The surface that the binder covered was largely helical, with an acidic stretch running in from a neighbouring loop and a small hydrophobic patch to one side. It belonged to an HMA domain-containing protein from Bacillaceae, and the binder was an antibody Fv. All the structures and outcomes described here were computed, by predicting each complex and evaluating its interface, and none was measured.

Target sequence: MPHNTLFIKEAHGHDNIQKLESFLMNVPGIERVLVDTDDGEIKVEYDDDQIELQEITTNIESEGFHIEIK

Starting Fv: VH: EVQLVQSGAEVKKPGESLKISCKGSGYTFTRLIIAWVRQMPGKGLEWMGMINLLSSSARYSPSFQGQVTISADKSITTAYLQWSSLKASDTAMYYCARLKRTRKEYSLYWGQGTLVTVSS VL: DIVMTQTPLSSPVTLGQPASISCRSSQSVLESQGKNNLSWLQQRPGQPPRLLIYKASNRASGVPDRFSGSGAGTDFTLKISRVEAEDVGVYYCMQDLTGPYTFGGGTKVEIK

Modelled complex:
Amino acid sequence: MPHNTLFIKEAHGHDNIQKLESFLMNVPGIERVLVDTDDGEIKVEYDDDQIELQEITTNIESEGFHIEIK
Amino acid sequence: EVQLVQSGAEVKKPGESLKISCKGSGYTFTRLIIAWVRQMPGKGLEWMGMINLLSSSARYSPSFQGQVTISADKSITTAYLQWSSLKASDTAMYYCARLKRTRKEYSLYWGQGTLVTVSS
Amino acid sequence: DIVMTQTPLSSPVTLGQPASISCRSSQSVLESQGKNNLSWLQQRPGQPPRLLIYKASNRASGVPDRFSGSGAGTDFTLKISRVEAEDVGVYYCMQDLTGPYTFGGGTKVEIK
């Protein structure tokens, strides 16, 4: 099961992070999302037959969030 | 297979409003992001912006921010491109496009295009 | 925004001869897993664009092997080993690393 860790600049503010988490759980191919609001770490488990990592990051960006290089 | 079907050609006058559509269908249509691309007569391709059909969140290229509105109706799997007041310089072919990216597949689907002609 | 610069603007080619199209991006299009998010598109007259090459060097389904892509980071090349009449059209590079996605200005390939 593929998974990746991403870092989000806007990780502060629990309402923003909860909205992002809820949104990502509705994206087909995403199976689990775990968020650490202290450091902006997001762990995403996904089915790479349905979605690849760059598509996941594009969905995050479409919602106005910015991904940091880890 | 994803298919994108656009609304028909439009002939308009400056100052008129317009809303054109891009309806998606196919197995993977629940994938989510539709882009709009402009091609002025005899010119290249310009990415105008995108919309996420799940959230209706739109993002725009800086050149198009404030010039058009991108919107969606999730219930009918349709994205829209809209002008409140057309200019002659809006005469162009407008495409919608969908990029599908998975481990096994990288596909770019295009609508057939909507020709918009704005002349006085 | 990542600016994509294509050369040449026009490439008249004798049938059966090679063509080479260059694309340079203002920023690296390399993503964190080592893939270059650079595609090449072909637009035949009167048609929507179609995908030829993705991730710098992978041919899309149904694309003849006379088309090849190479390069990394900021410098990329599309080559047509032997130009055929059906290859007439405009070719674009495109980056899909980050929105807004951006295109090169296009290269018109025509038979002379």

Residues are numbered sequentially along each chain, not by an antibody scheme. At the start, the first two VH loops covered the target's hydrophobic Phe23, Val27 and Pro28 and the polar residues around Ser62. The third VH loop ran along the acidic stretch from Asp48 to Glu55, while VL met the helix from Glu52 to Glu61.

The first trial made the replacement I33R in VH, where the isoleucine had rested against the target's Thr58 and Asn59. The variant came out far behind the starting design in the prediction. It could not be placed on the target with confidence, perhaps because a long, charged arginine had no room against the helix.

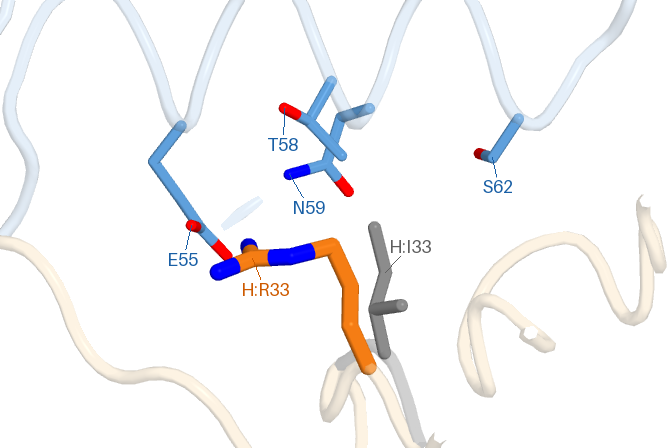
VH I33R laid onto the earlier pose, with the old side chain in gray, the new one in orange, and the target's Glu55, Thr58, Asn59 and Ser62 in blue. Throughout, dashed lines are the polar contacts of just the one model drawn; the description keeps to bonds found in a majority of the models.

Next came VH R31N, replacing an arginine in CDR-H1 that leaned on the target's Pro28. This came out ahead and became the running best. Asn31 lay against the target's Glu55 and hydrogen bonded to it, which suggested that a short polar side chain suited this spot better than a long basic one.

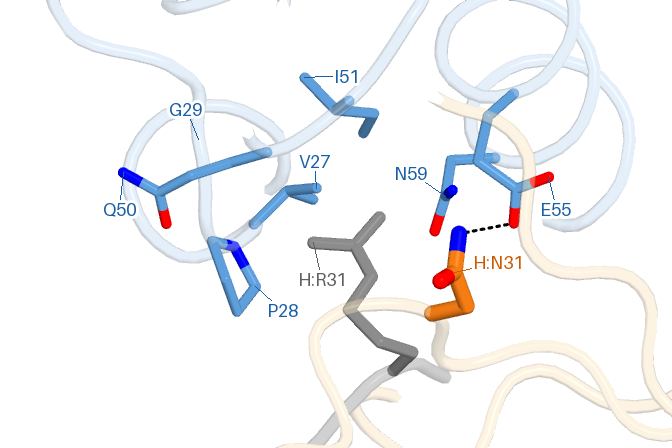
VH R31N with the target's Pro28, Gln50, Glu55 and Asn59.

With Asn31 carried forward, VH L32N replaced the adjacent leucine, which touched the target's Pro28. The prediction put it about level with the running best, and the leucine stayed. Asn32 formed a hydrogen bond to the target's Asn59, while VH Leu54 lost contact with Asn26, so the polar gain may simply have offset the lost packing.

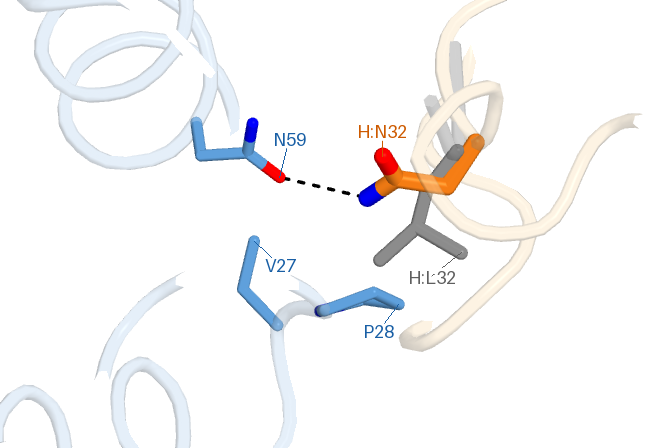
VH L32N beside the target's Val27, Pro28 and Asn59.

Two VH replacements, N52D and R103Y, were then made together. Asn52 had sat against the target's Phe23 and hydrogen bonded to Asn59 and Ser62; Arg103 had formed salt bridges with Asp48 and Asp49 and a main-chain hydrogen bond with Asp48. The pair fell far behind, with no reliable binding mode. Both changes made the binder more negative against an acidic surface, a plausible cause, although their effects could not be separated.

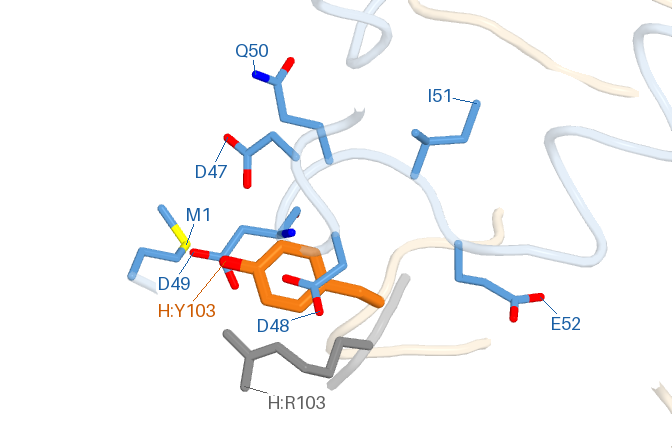
VH R103Y laid onto the earlier pose, near the target's Asp47, Asp48, Asp49 and Glu52.

In VL, S32K replaced a CDR-L1 serine that touched the target's Ile69. It came out far behind the running best. The lysine reached both Ile69 and Lys70 and hydrogen bonded to the backbone of the latter, while VL Asn37 lost its contact with the target's Gln54. These contacts did not readily explain so large a drop, though repulsion between the two lysines may have contributed.

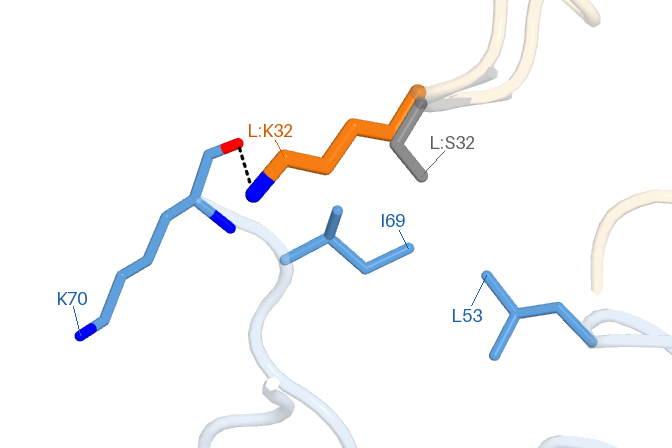
VL S32K with the target's Leu53, Ile69 and Lys70.

VH R103K changed only the arginine that paired with the target's Asp48 and Asp49. The prediction was essentially unchanged, and arginine was retained. Lysine kept the main-chain hydrogen bond and the packing with Asp48 but made neither salt bridge, implying that those bridges mattered little while the backbone contact and a positive charge remained.

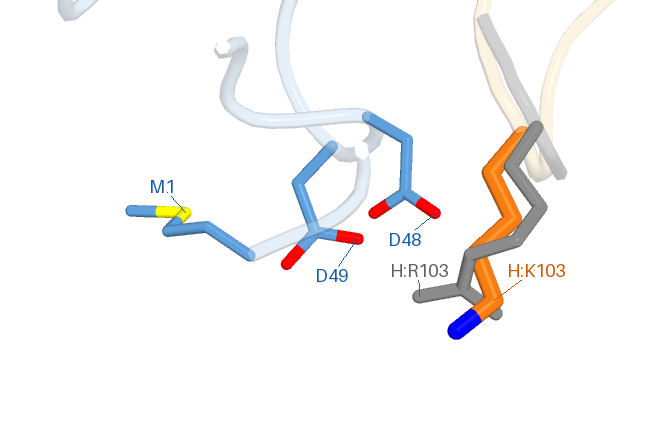
VH R103K near the target's Met1, Asp48 and Asp49.

The following trial combined VH L54F with VL Y101Q. The leucine had nestled among the target's Phe23, Asn26 and Val27, and the tyrosine had hydrogen bonded to Thr58. Together the replacements put the design far behind, and its position on the target became uncertain. Phenylalanine may have been too bulky for the patch, or glutamine too short to stand in for tyrosine.

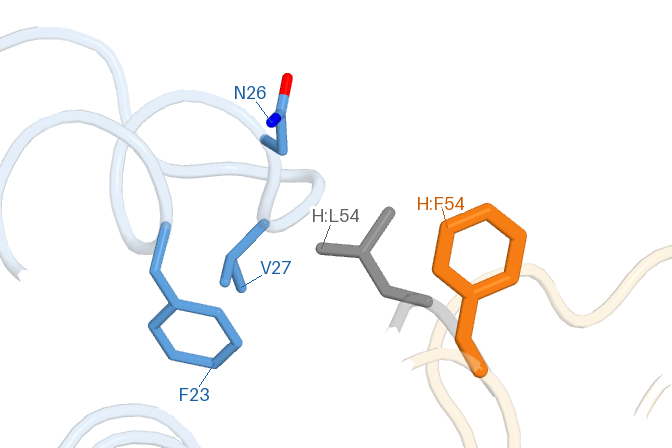
VH L54F with the target's Phe23, Asn26 and Val27.

VH S55Y replaced a CDR-H2 serine that touched the target's Phe23 and hydrogen bonded to Glu63. In the prediction it landed far behind the running best. No dependable complex emerged, and the likeliest reading was that an aromatic ring could neither fit the serine's space nor put its hydroxyl in the same place.

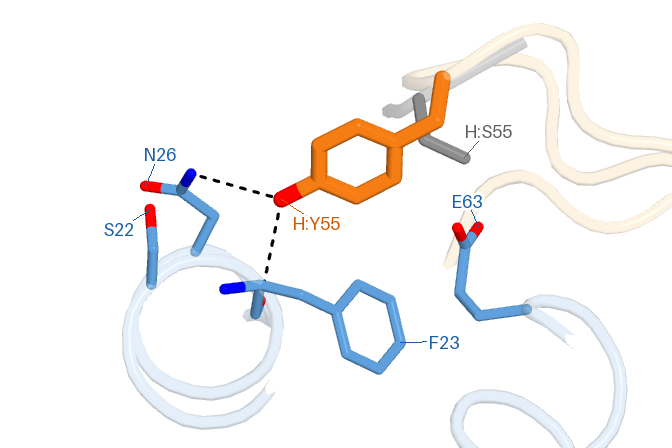
VH S55Y among the target's Ser22, Phe23, Asn26 and Glu63.

In the same VH loop, N52S and S55T altered two residues that lay on the target's Phe23 and between them hydrogen bonded to Asn59, Ser62 and Glu63. This variant also came out far behind, without a trustworthy placement. Both new side chains were still small and polar, so the loop seemed to depend on exact length or shape at one position or both.

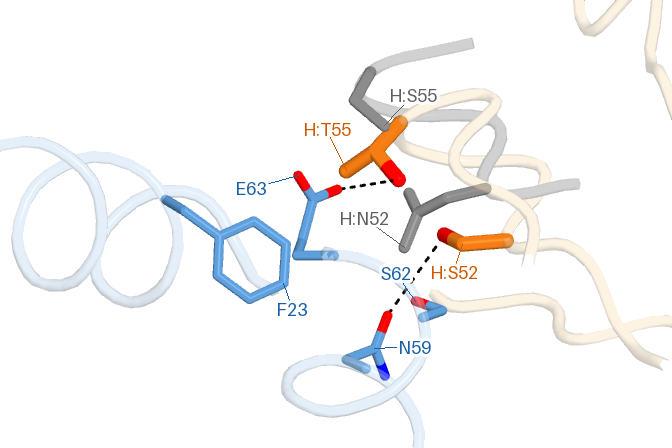
VH N52S and S55T with the target's Phe23, Asn59, Ser62 and Glu63.

VL N37R replaced a CDR-L1 asparagine resting on the target's Gln54. The prediction placed it ahead, and Arg37 joined VH Asn31 in the running best. The arginine kept the Gln54 contact and added a salt bridge to Glu52, already a partner of VL Lys55. That charge pairing probably outweighed the loss of the hydrogen bond from VL Thr98 to the target's Glu61.

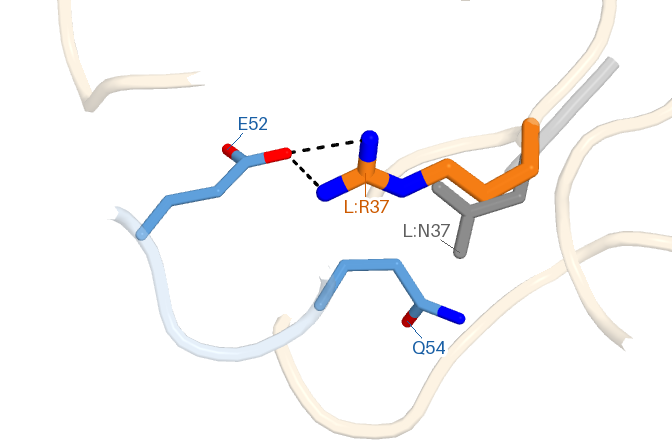
VL N37R beside the target's Glu52 and Gln54.

In CDR-H3, VH T102S replaced a threonine that lay against the target's Asp49 and Gln50. The result trailed far behind the new running best. Only a methyl group had gone, yet the complex could no longer be modelled with confidence. Threonine's branched side chain may have helped to hold the loop in shape as well as filling space.

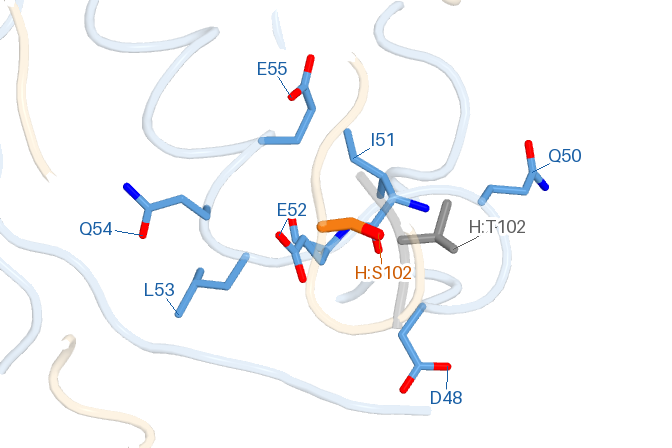
VH T102S laid onto the earlier pose, with target residues including Asp48, Gln50, Glu52 and Glu55.

VH L54N then changed, on its own, the leucine on the target's patch around Phe23 and Asn26. It came out far behind, and the prediction offered no firm docking. Asparagine is close to leucine in size but polar, so the loss of hydrophobic contact was the probable cause.

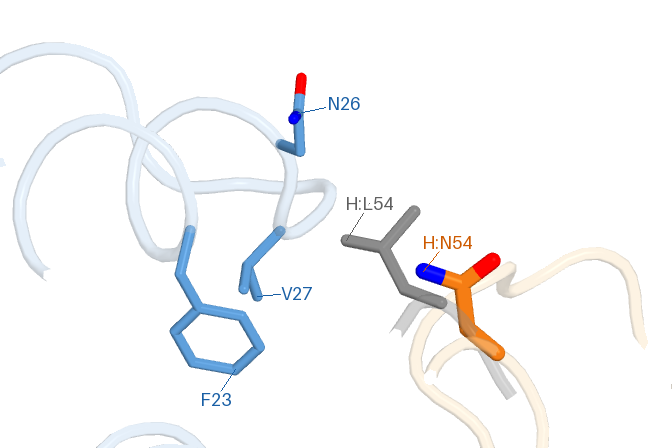
VH L54N facing the target's Phe23, Asn26 and Val27.

Another trial paired S32I and G99T in VL. The serine had touched the target's Ile69, while the glycine, in CDR-L3, only grazed Glu61. This combination came out ahead, and both replacements entered the running best. Ile32 lay against Ile69 and Lys70, and Thr99 packed against Glu61, hydrogen bonding to it through both backbone and side chain. New hydrogen bonds also linked VL Gln33 to the target's Tyr46 and the VL Asp96 backbone to Gln54, while VH Met50 traded a contact with Thr58 for one with Glu61. Either uncharged packing beside Lys70 or the closer hold on Glu61 could have produced the gain.

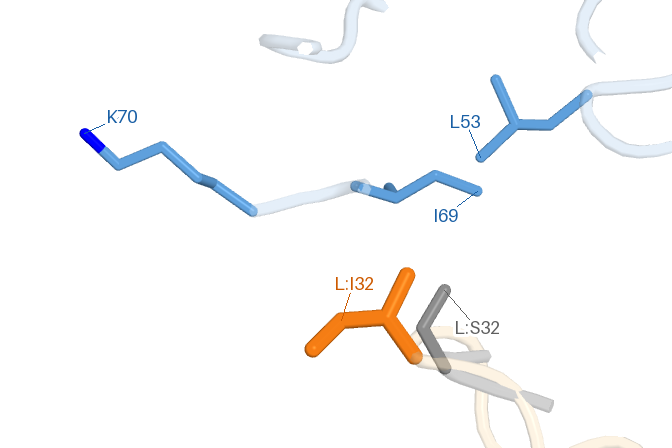
VL S32I with the target's Leu53, Ile69 and Lys70.

Back in VH, N31K was combined with T102V. By then Asn31 only brushed the target's Glu55, while Thr102 still rested on Asp49 and Gln50. The prediction left this variant far behind. Lys31 made a salt bridge to Glu55, touched Pro28 and hydrogen bonded to the Gln50 backbone, but Val102 found no stable contact. Although VH Tyr106 picked up the target's Glu52, VH Arg101 lost its main-chain bond to that residue and its packing on Gln54, and VH Leu32 left Val27. A disturbed CDR-H3 would fit the earlier serine result, but the lysine could not be excluded as a cause.

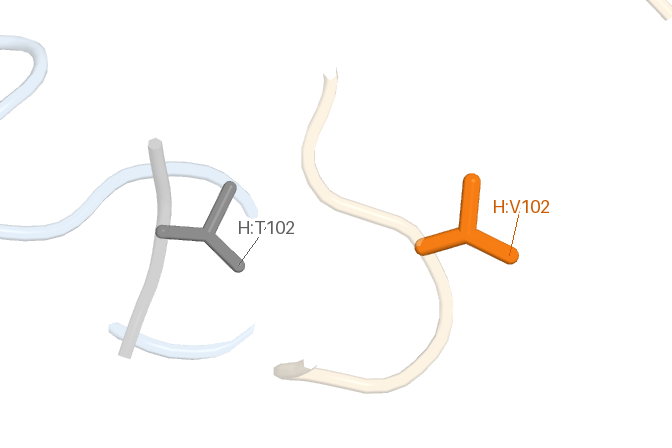
VH T102V with the old binder laid onto the new pose and no target residue near enough to be drawn.

The VL replacements R37S and T99K changed the arginine that bridged to the target's Glu52 and the threonine that hydrogen bonded to Glu61. The design came out far behind the running best. Ser37 hydrogen bonded to Gln54 and Lys99 formed a salt bridge with Glu61, while VH gained contacts at the target's Gln50 and Pro28 and lost packing at Glu55, Glu61 and Gly64. The new interactions apparently did not make up for those given away.

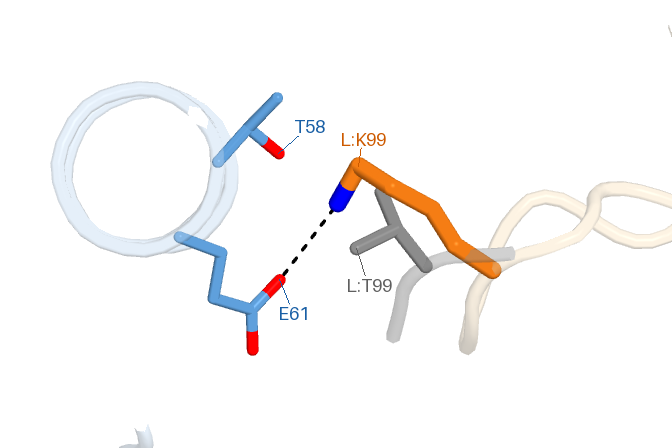
VL T99K near the target's Thr58 and Glu61.

VH N52F was tried with VL T99G, replacing the asparagine that bonded to the target's Asn59 and Ser62 and returning the threonine at Glu61 to glycine. This pair ended far behind in the prediction, with no convincing placement. Glycine had been compatible with the interface in earlier designs, so suspicion fell mainly on the bulky phenylalanine, although it was never tested alone.

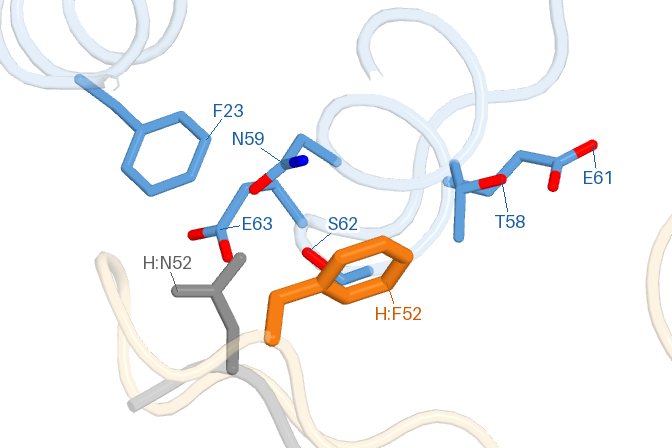
VH N52F laid onto the earlier pose, with target residues including Phe23, Asn59, Ser62 and Glu63.

The best design overall carried VH R31N together with VL S32I, N37R and G99T. It came out far ahead of the start, with a confidently predicted interface.

Its sequence: VH: EVQLVQSGAEVKKPGESLKISCKGSGYTFTNLIIAWVRQMPGKGLEWMGMINLLSSSARYSPSFQGQVTISADKSITTAYLQWSSLKASDTAMYYCARLKRTRKEYSLYWGQGTLVTVSS VL: DIVMTQTPLSSPVTLGQPASISCRSSQSVLEIQGKNRLSWLQQRPGQPPRLLIYKASNRASGVPDRFSGSGAGTDFTLKISRVEAEDVGVYYCMQDLTTPYTFGGGTKVEIK

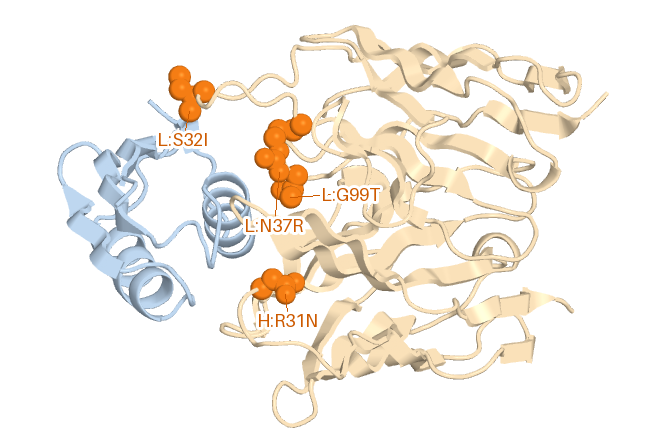
The whole final complex, with the target in pale blue, the binder in pale orange and the side chains that differ from the start as orange spheres.

Along the target's acidic stretch, the predictions favored positive charge backed by main-chain hydrogen bonds: VH Arg101 at Glu52 and Glu55, arginine or lysine at VH 103 beside Asp48, and VL Arg37 and Lys55 at Glu52. Threonine was preferred at VH 102. Around the target's Phe23 and the helix end at Ser62 and Glu63, they favored leucine at VH 54 and the compact hydrogen-bonding residues VH Asn52 and Ser55. Nearby, isoleucine suited VH 33 and asparagine VH 31, while VH 32 accepted leucine or asparagine. In VL, isoleucine at 32 against the target's Ile69 and threonine at 99 against Glu61 were favored as a pair.

The predictions argued against long basic side chains at VH 33 or VL 32, and against changing the size or polarity of VH 52, 54 and 55. Even on this acidic target, added positive charge improved predicted binding only where it had a partner and the surrounding fit was largely preserved.